Client: My target is an SMI1/KNR4 family protein from Flavobacteriaceae. Its site combines exposed phenylalanines with acidic and polar surroundings.

The target sequence is: MTPIEFQKLWMNNSSENWVEFPIDQIEKSNLNEKTKEFLKIGFPEDAAPFLGFGLISYDGEFNTIQNYYDDYELDDKTNNYWIFGSDNNGNPICIDSSDNDKLIILDHEQEFEFMETMNKNIAELASSILLYRNFVEKTNKEFGEDGLFESQFTEKHLTELENEFKKLNPNYYIESSFWDNEIENLRAEIE

My starting minibinder is: PSPRALVKLVYRLWKAYKDTLSDEEFREFAKEWLKEEFGLSEEDAEDVFNLFESMLRNQGGGMR

The predicted pose of the binder on its target:
């Protein structure tokens, strides 16, 4: 998935729900070129299930965890965690420049300790939120406005979603444990 | 209860009050209800409500 291809697939109104990152600061980062190309085009402000993307700093800067939370005594490895978004529960979504720009979620209640892997790279994350959005759209189209919130999706819908994630990454249950855990949380809701 | 279970309850509350409370009024009402009914801290109630809002914004899939 290229960043321009992703933007076209995602966009409805070009000015709506799309965030941009400061190009000069992206260029100065130690992220790889594929990641920088994605960030220069931008990313959705919000994505299902509960993800937010963009600069979460009050200074409008593209920061690492260690630089942003400089009044904490954090592990030096957090200087490789570039803040990219949040999971809407206070946990930052970061790009780990020390591990091939993998997307990770950190636990804000445990001094930003590693919590979970989201995706192996930003291109896979882009594909993943498109897959999940398609699941949400199908659910609400089939069951109406309460479909998602009242958990009216079925095991068949969840199996189809799982199969799409497996096609994207055959090892997603390890390499994208966030998405595997999300599907299991949904499955628990239909019991 | 899990955060997602609490979100479902907030959704039902929202369906009941969305036509009589402003968004700001509902936010404060729902957070207070979460604290009183489930013993949540202010921070935890805010987190649950933010999760609800994010999921509500995204239930249409983000495309027009």
């Amino acid at each position: 998935m290229t960043p321009i291809e992703f933007q076209k697939l995602w966009m409805n109104n070009s000015s709506e729900n799309w965030v941009e990152f400061p190009i000069d600061q992206i260029e100065k980062s130690n992220l790889n070129e594929k990641t920088k190309e994605f960030l220069k085009i931008g990313f959705p402000e919000d994505a299902a299930p509960f993800l937010g993307f963009g600069l979460i700093s009050y200074d409008g800067e593209f920061n690492t965890i260690q630089n942003y939370y400089d009044d904490y005594e954090l592990d030096d490895k957090t200087n490789n965690y570039w803040i990219f978004g949040s999971d809407n529960n206070g946990n930052p979504i970061c790009i780990d420049s020390s591990d091939n720009d993998k997307l990770i979620i950190l636990d804000h209640e445990q001094e930003f300790e590693f919590m979970e892997t989201m995706n192996k790279n930003i291109a896979e994350l882009a594909s993943s939120i498109l897959l999940y959005r398609n699941f949400v759209e199908k659910t609400n189209k089939e069951f109406g406005e309460d479909g998602l919130f009242e958990s009216q999706f079925t095991e068949k819908h969840l199996t189809e979603l799982e199969n799409e994630f497996k096609k994207l990454n055959p090892n997603y249950y390890i390499e994208s444990s966030f998405w595997d855990n999300e599907i299991e949380n949904l499955r628990a809701e239909i019991e | 209860p899990s955060p997602r279970a609490l979100v479902k309850l907030v959704y039902r509350l929202w369906k009941a009050y969305k036509d009589t409370l402003s968004d700001e009024e509902f936010r404060e009402f729902a957070k207070e209800w979460l604290k009183e009914e489930f013993g949540l801290s202010e921070e935890d109630a805010e987190d649950v409500f933010n999760l609800f809002e994010s999921m509500l914004r995204n239930q249409g899939g983000g495309m027009r």

Consultant: The structures and outcomes here all come from a prediction model, so real binding may differ. The binder docks through helices 1 and 3. Substitutions are always in the binder, and the residues they contact are the target's. Each design is compared with the reference, the best so far.

Client: Binder L51 rests on target F50, and M55 on F149. What do L51K and M55V do?

Consultant: Predicted affinity falls sharply, and no reliable pose emerges. Charge at 51 or a short, branched side chain at 55 may spoil the phenylalanine packing.

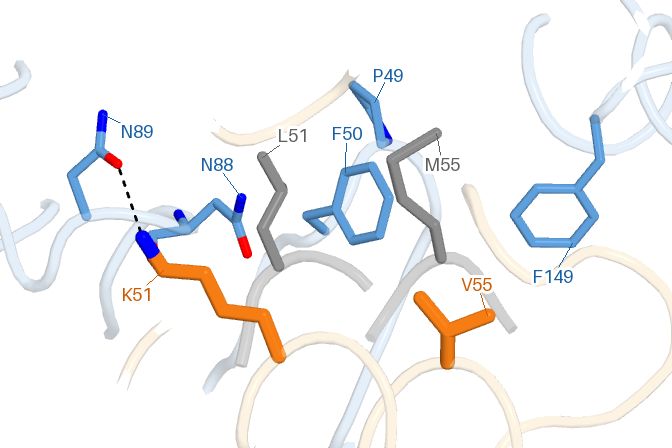
L51K and M55V near target F50 and F149, with old side chains gray, new ones orange and target residues blue. The close-ups each come from a single predicted structure, whose polar contacts are dashed; a bond that most other predictions lack is treated as absent in the text.

Client: And Y11N, D47T and G62Y? Y11 hydrogen-bonds to target E145 and D146 and touches F149, D47 grazes N88 and N89, and G62 has no steady partner.

Consultant: This ranks far lower, without a dependable pose. Losing the well-connected tyrosine is a plausible cause.

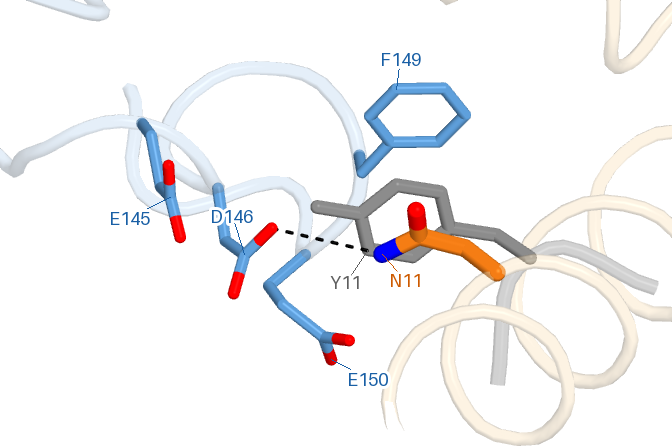
Y11N beside target E145, D146 and F149.

Client: What about L51M, S54Q and Q59T? Binder L51 touches target F50, S54 meets F50 and N88, and Q59 meets N140 and F149.

Consultant: They are expected to help, and this becomes the reference. The pose shifts: M51 adds N88, T59 lies against N140 and L148, and Q54 hydrogen-bonds to the backbone of target A47 and L51. Glutamine's reach may matter, though the credit is shared.

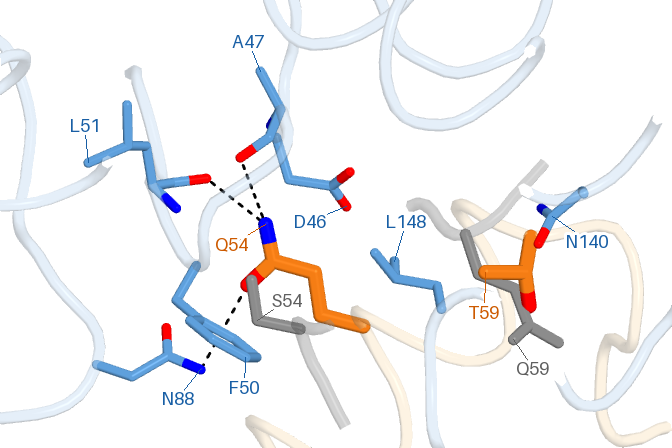
S54Q and Q59T among target A47, L51, N140 and L148.

Client: Next are P3K, V7I and N58H. P3 lacks a steady contact, V7 touches target F149, and N58 hydrogen-bonds to D46 and A48.

Consultant: Predicted affinity rises, and all three carry forward. K3 hydrogen-bonds to N89, I7 spans F50 and F149, and H58 keeps D46, rests on A47 and A48, and bonds to N140 through its backbone. The larger side chains probably fill the site better.

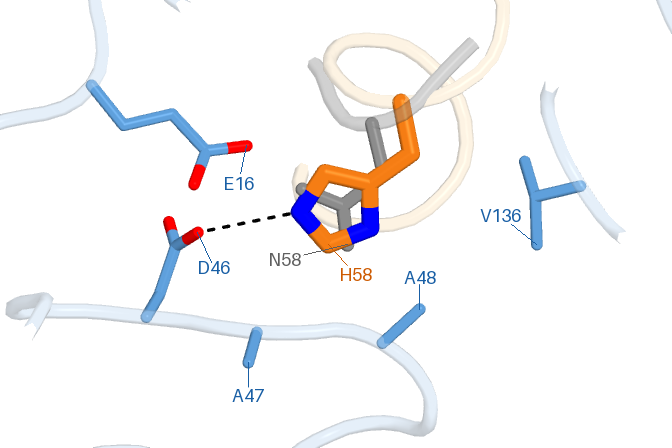
N58H beside target D46, A47 and A48.

Client: R4 touches target F50 and pairs with E182 and E189, while Y11 hydrogen-bonds to D146. How do R4E and Y11F fare?

Consultant: They are expected to hurt badly. E4 loses the salt bridges and only brushes N88, while F11 keeps E145 and F149 but loses D46. Charge repulsion and the missing hydroxyl could both contribute.

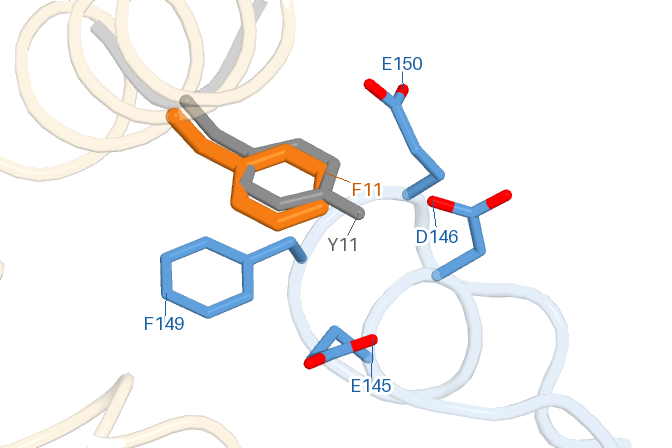
Y11F near target E145, D146 and F149.

Client: And Y11S with R12K? Y11 lies against target E145, D146 and F149, and R12 pairs with E150.

Consultant: The design ranks lower. K12 preserves the salt bridge, but S11 touches only F149, so the shortened side chain at 11 is the likelier cause.

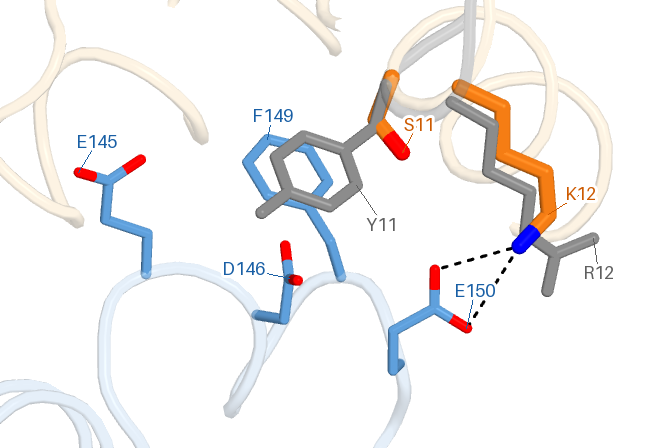
Y11S and R12K facing target D146, F149 and E150.

Client: M51 contacts target F50 and N88, and M55 contacts F50, L148 and F149. What follows from M51L and M55K?

Consultant: Predicted affinity is about level, so the reference stays. Both new residues keep those partners. Lysine's long hydrocarbon stem can apparently stand in for methionine at 55.

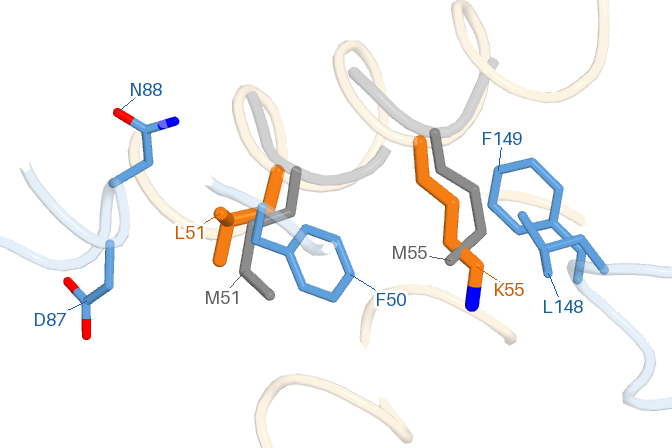
M55K and M51L near target F50, N88, L148 and F149.

Client: Consider R4E, K15R and Q54S. R4 pairs with target E182 and E189, K15 with D46's fellow aspartate D146, and Q54 hydrogen-bonds to A47, L51 and N88.

Consultant: Predicted affinity falls steeply, leaving the pose uncertain. Glutamate again would face acids, and serine may be too short for glutamine's bonds.

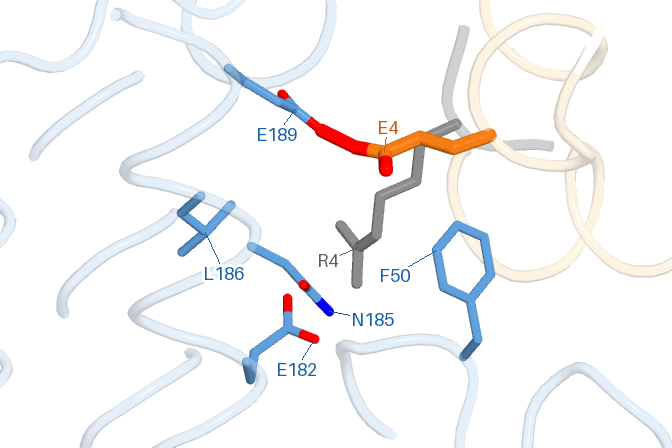
R4E near target E182 and E189.

Client: What of K8R and D47F? K8 bonds to target F149, S151 and E189, while D47 only skims N88.

Consultant: This ranks higher and becomes the reference. R8 keeps the E189 salt bridge and lies along F149 and E150, while F47 covers N89 and G90. The added packing probably explains the gain.

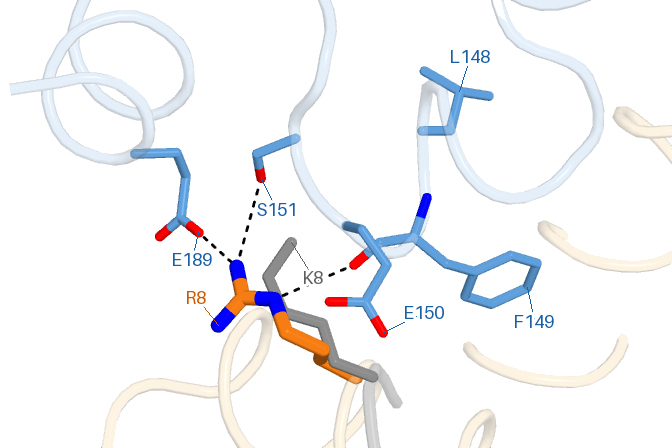
K8R beside target F149, E150 and E189.

Client: From those contacts, what happens with R8K and F47L?

Consultant: They are expected to hurt. K8 holds E189 and bonds to S151 but gives up arginine's packing, and L47 touches N88 instead of N89 and G90. Broad, flat groups seem to suit one or both positions.

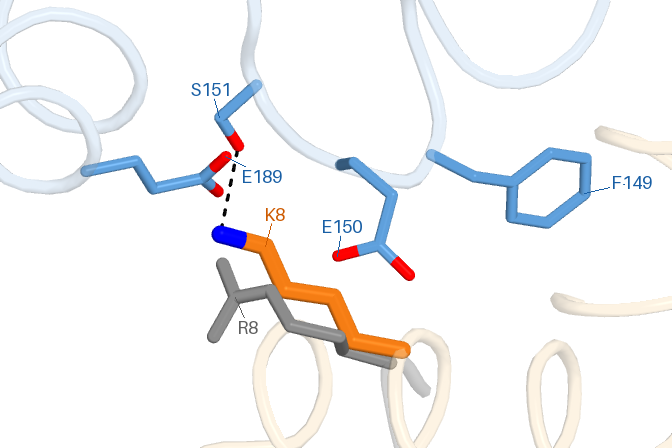
R8K near target F149, S151 and E189.

Client: And R8K with M51L and H58N? R8 meets target F149, E150 and E189; M51 meets F50, N88 and N89; H58 meets D46, A47, A48 and N140.

Consultant: That ranks much lower. K8 loses E150, binder L51 loses N89, and N58 loses A47 and N140. Several small losses may add up.

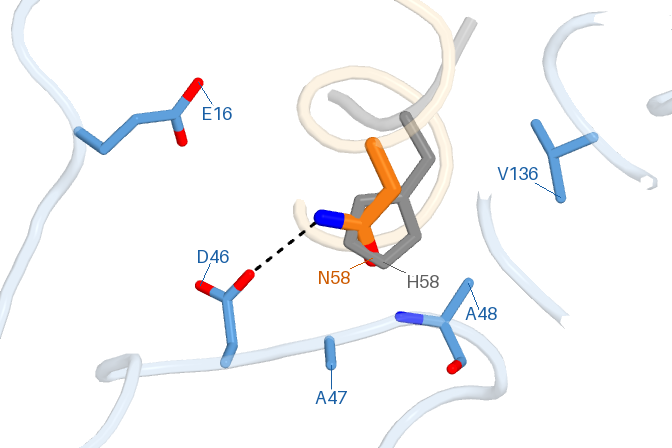
H58N beside target D46, A47 and A48.

Client: How about R8Y, N50H and F52E? R8 pairs with target E189, N50 grazes N88, and F52 rests on F149.

Consultant: Predicted affinity falls a long way, with no trustworthy pose. Tyrosine cannot form the salt bridge, and glutamate is probably a poor neighbor for F149.

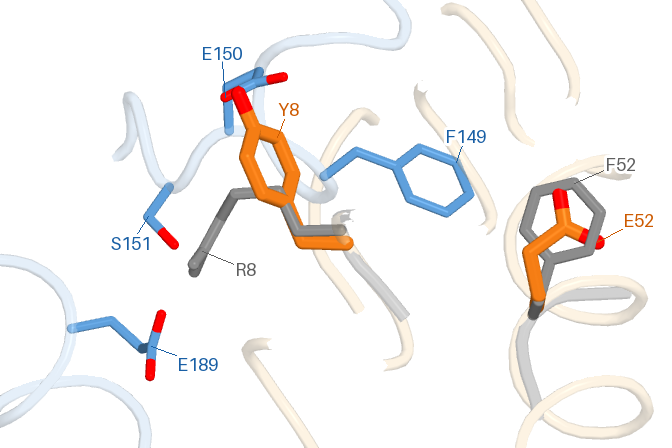
R8Y and F52E, laid onto the earlier design's pose, near target F149 and E189.

Client: Take F47E, M51L and Q54S. F47 covers target N89 and G90, M51 reaches F50, N88 and N89, and Q54 bonds to D46, A47, L51 and N88.

Consultant: The design ranks lower. E47 and S54 make only glancing contact, and leucine again misses N89. Lost packing and hydrogen bonds likely share the blame.

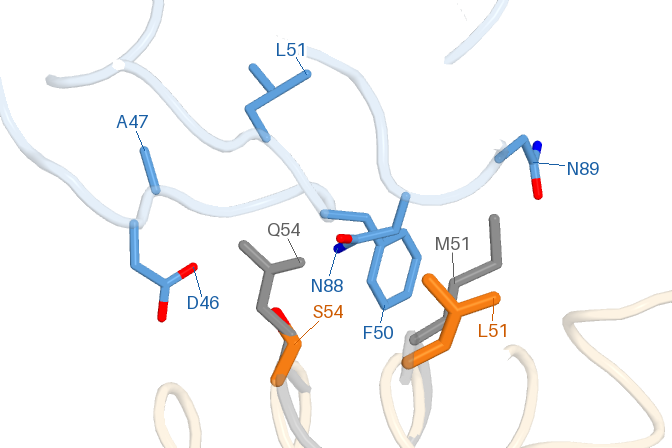
Q54S and M51L among target D46, F50 and N88.

Client: What do I7T, R8M and H58Y do? I7 spans target F50 and F149, R8 pairs with E189, and H58 bonds to D46 and N140.

Consultant: They are expected to hurt greatly. T7 has no steady partner, M8 retains only F149, and Y58 reaches P49, R133 and V136 but loses histidine's bonds. The new packing apparently cannot cover those losses.

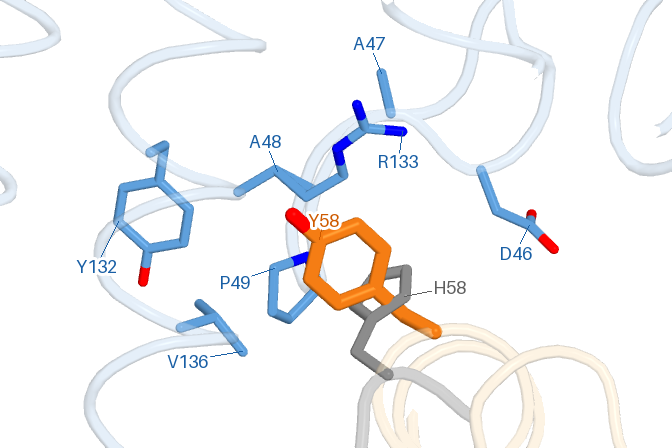
H58Y near target D46, P49, R133 and V136.

Client: And N50S, R57Y and T59H? N50 skims target N88, R57 pairs with D46, and T59 nestles among N140, E145, L148 and F149.

Consultant: This ranks far lower and has no reliable placement. Tyrosine removes a favorable charge, and histidine may crowd threonine's niche, but there are no contacts to confirm either.

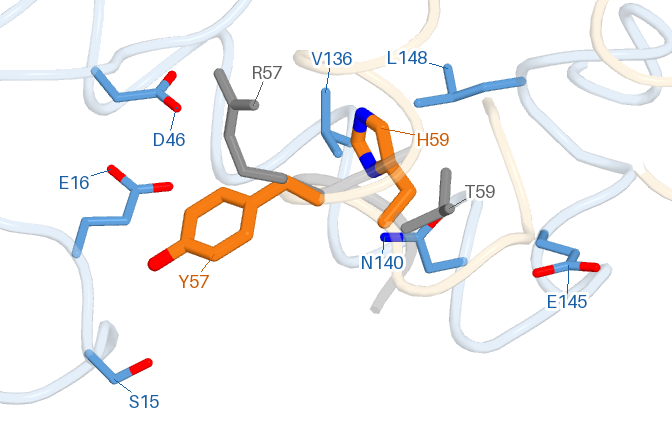
T59H and R57Y, laid onto the earlier design's pose, near target D46, N140 and L148.

Client: What about R8A, M51A and F52I? R8 and F52 both touch target F149, and M51 lies on F50, N88 and N89.

Consultant: Predicted affinity falls heavily, and the pose is unresolved. Trimming all three probably removes too much contact around the phenylalanines.

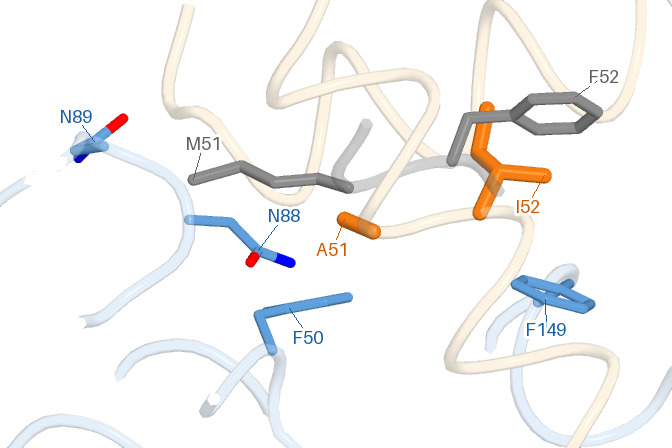
M51A and F52I near target F50, N88 and F149.

Client: Which design comes out best overall?

Consultant: The one carrying P3K, V7I, K8R, D47F, L51M, S54Q, N58H and Q59T. It ranks far above the start, with a confidently predicted interface.

Its sequence is: PSKRALIRLVYRLWKAYKDTLSDEEFREFAKEWLKEEFGLSEEDAEFVFNMFEQMLRHTGGGMR

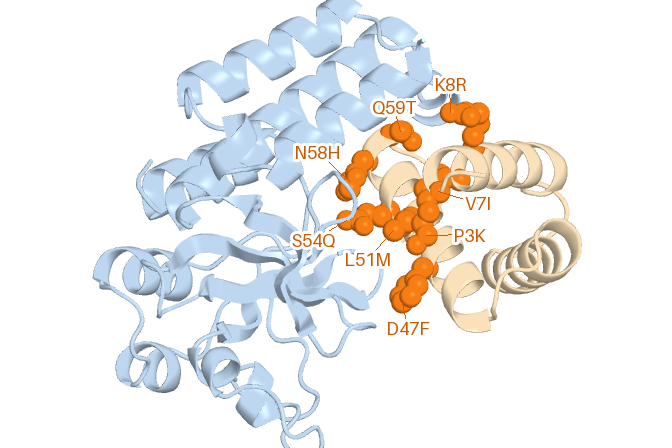
The whole final complex, with the target pale blue, the binder pale orange and side chains that differ from the start as orange spheres.

Client: So what does this target want from a binder?

Consultant: The predictions favor hydrophobic cover for target F50 and F149, supplied by binder I7, M51, F52, M55 and L56, although leucine at 51 with lysine at 55 is tolerated. On helix 1, they favor positive residues at 4, 8, 12 and 15, facing target E182, E189, E150 and D146 respectively, and tyrosine at 11 for both packing and hydrogen bonds.

On helix 3, they favor an aromatic ring at 47, glutamine at 54 to reach the target's backbone, arginine at 57 and histidine at 58 beside target D46, and compact threonine at 59. Designs with acids at 4, 47 or 52, or shorter side chains at 8, 11 or 54, rank below the best. Because the substitutions come in groups, each single-position preference remains an inference.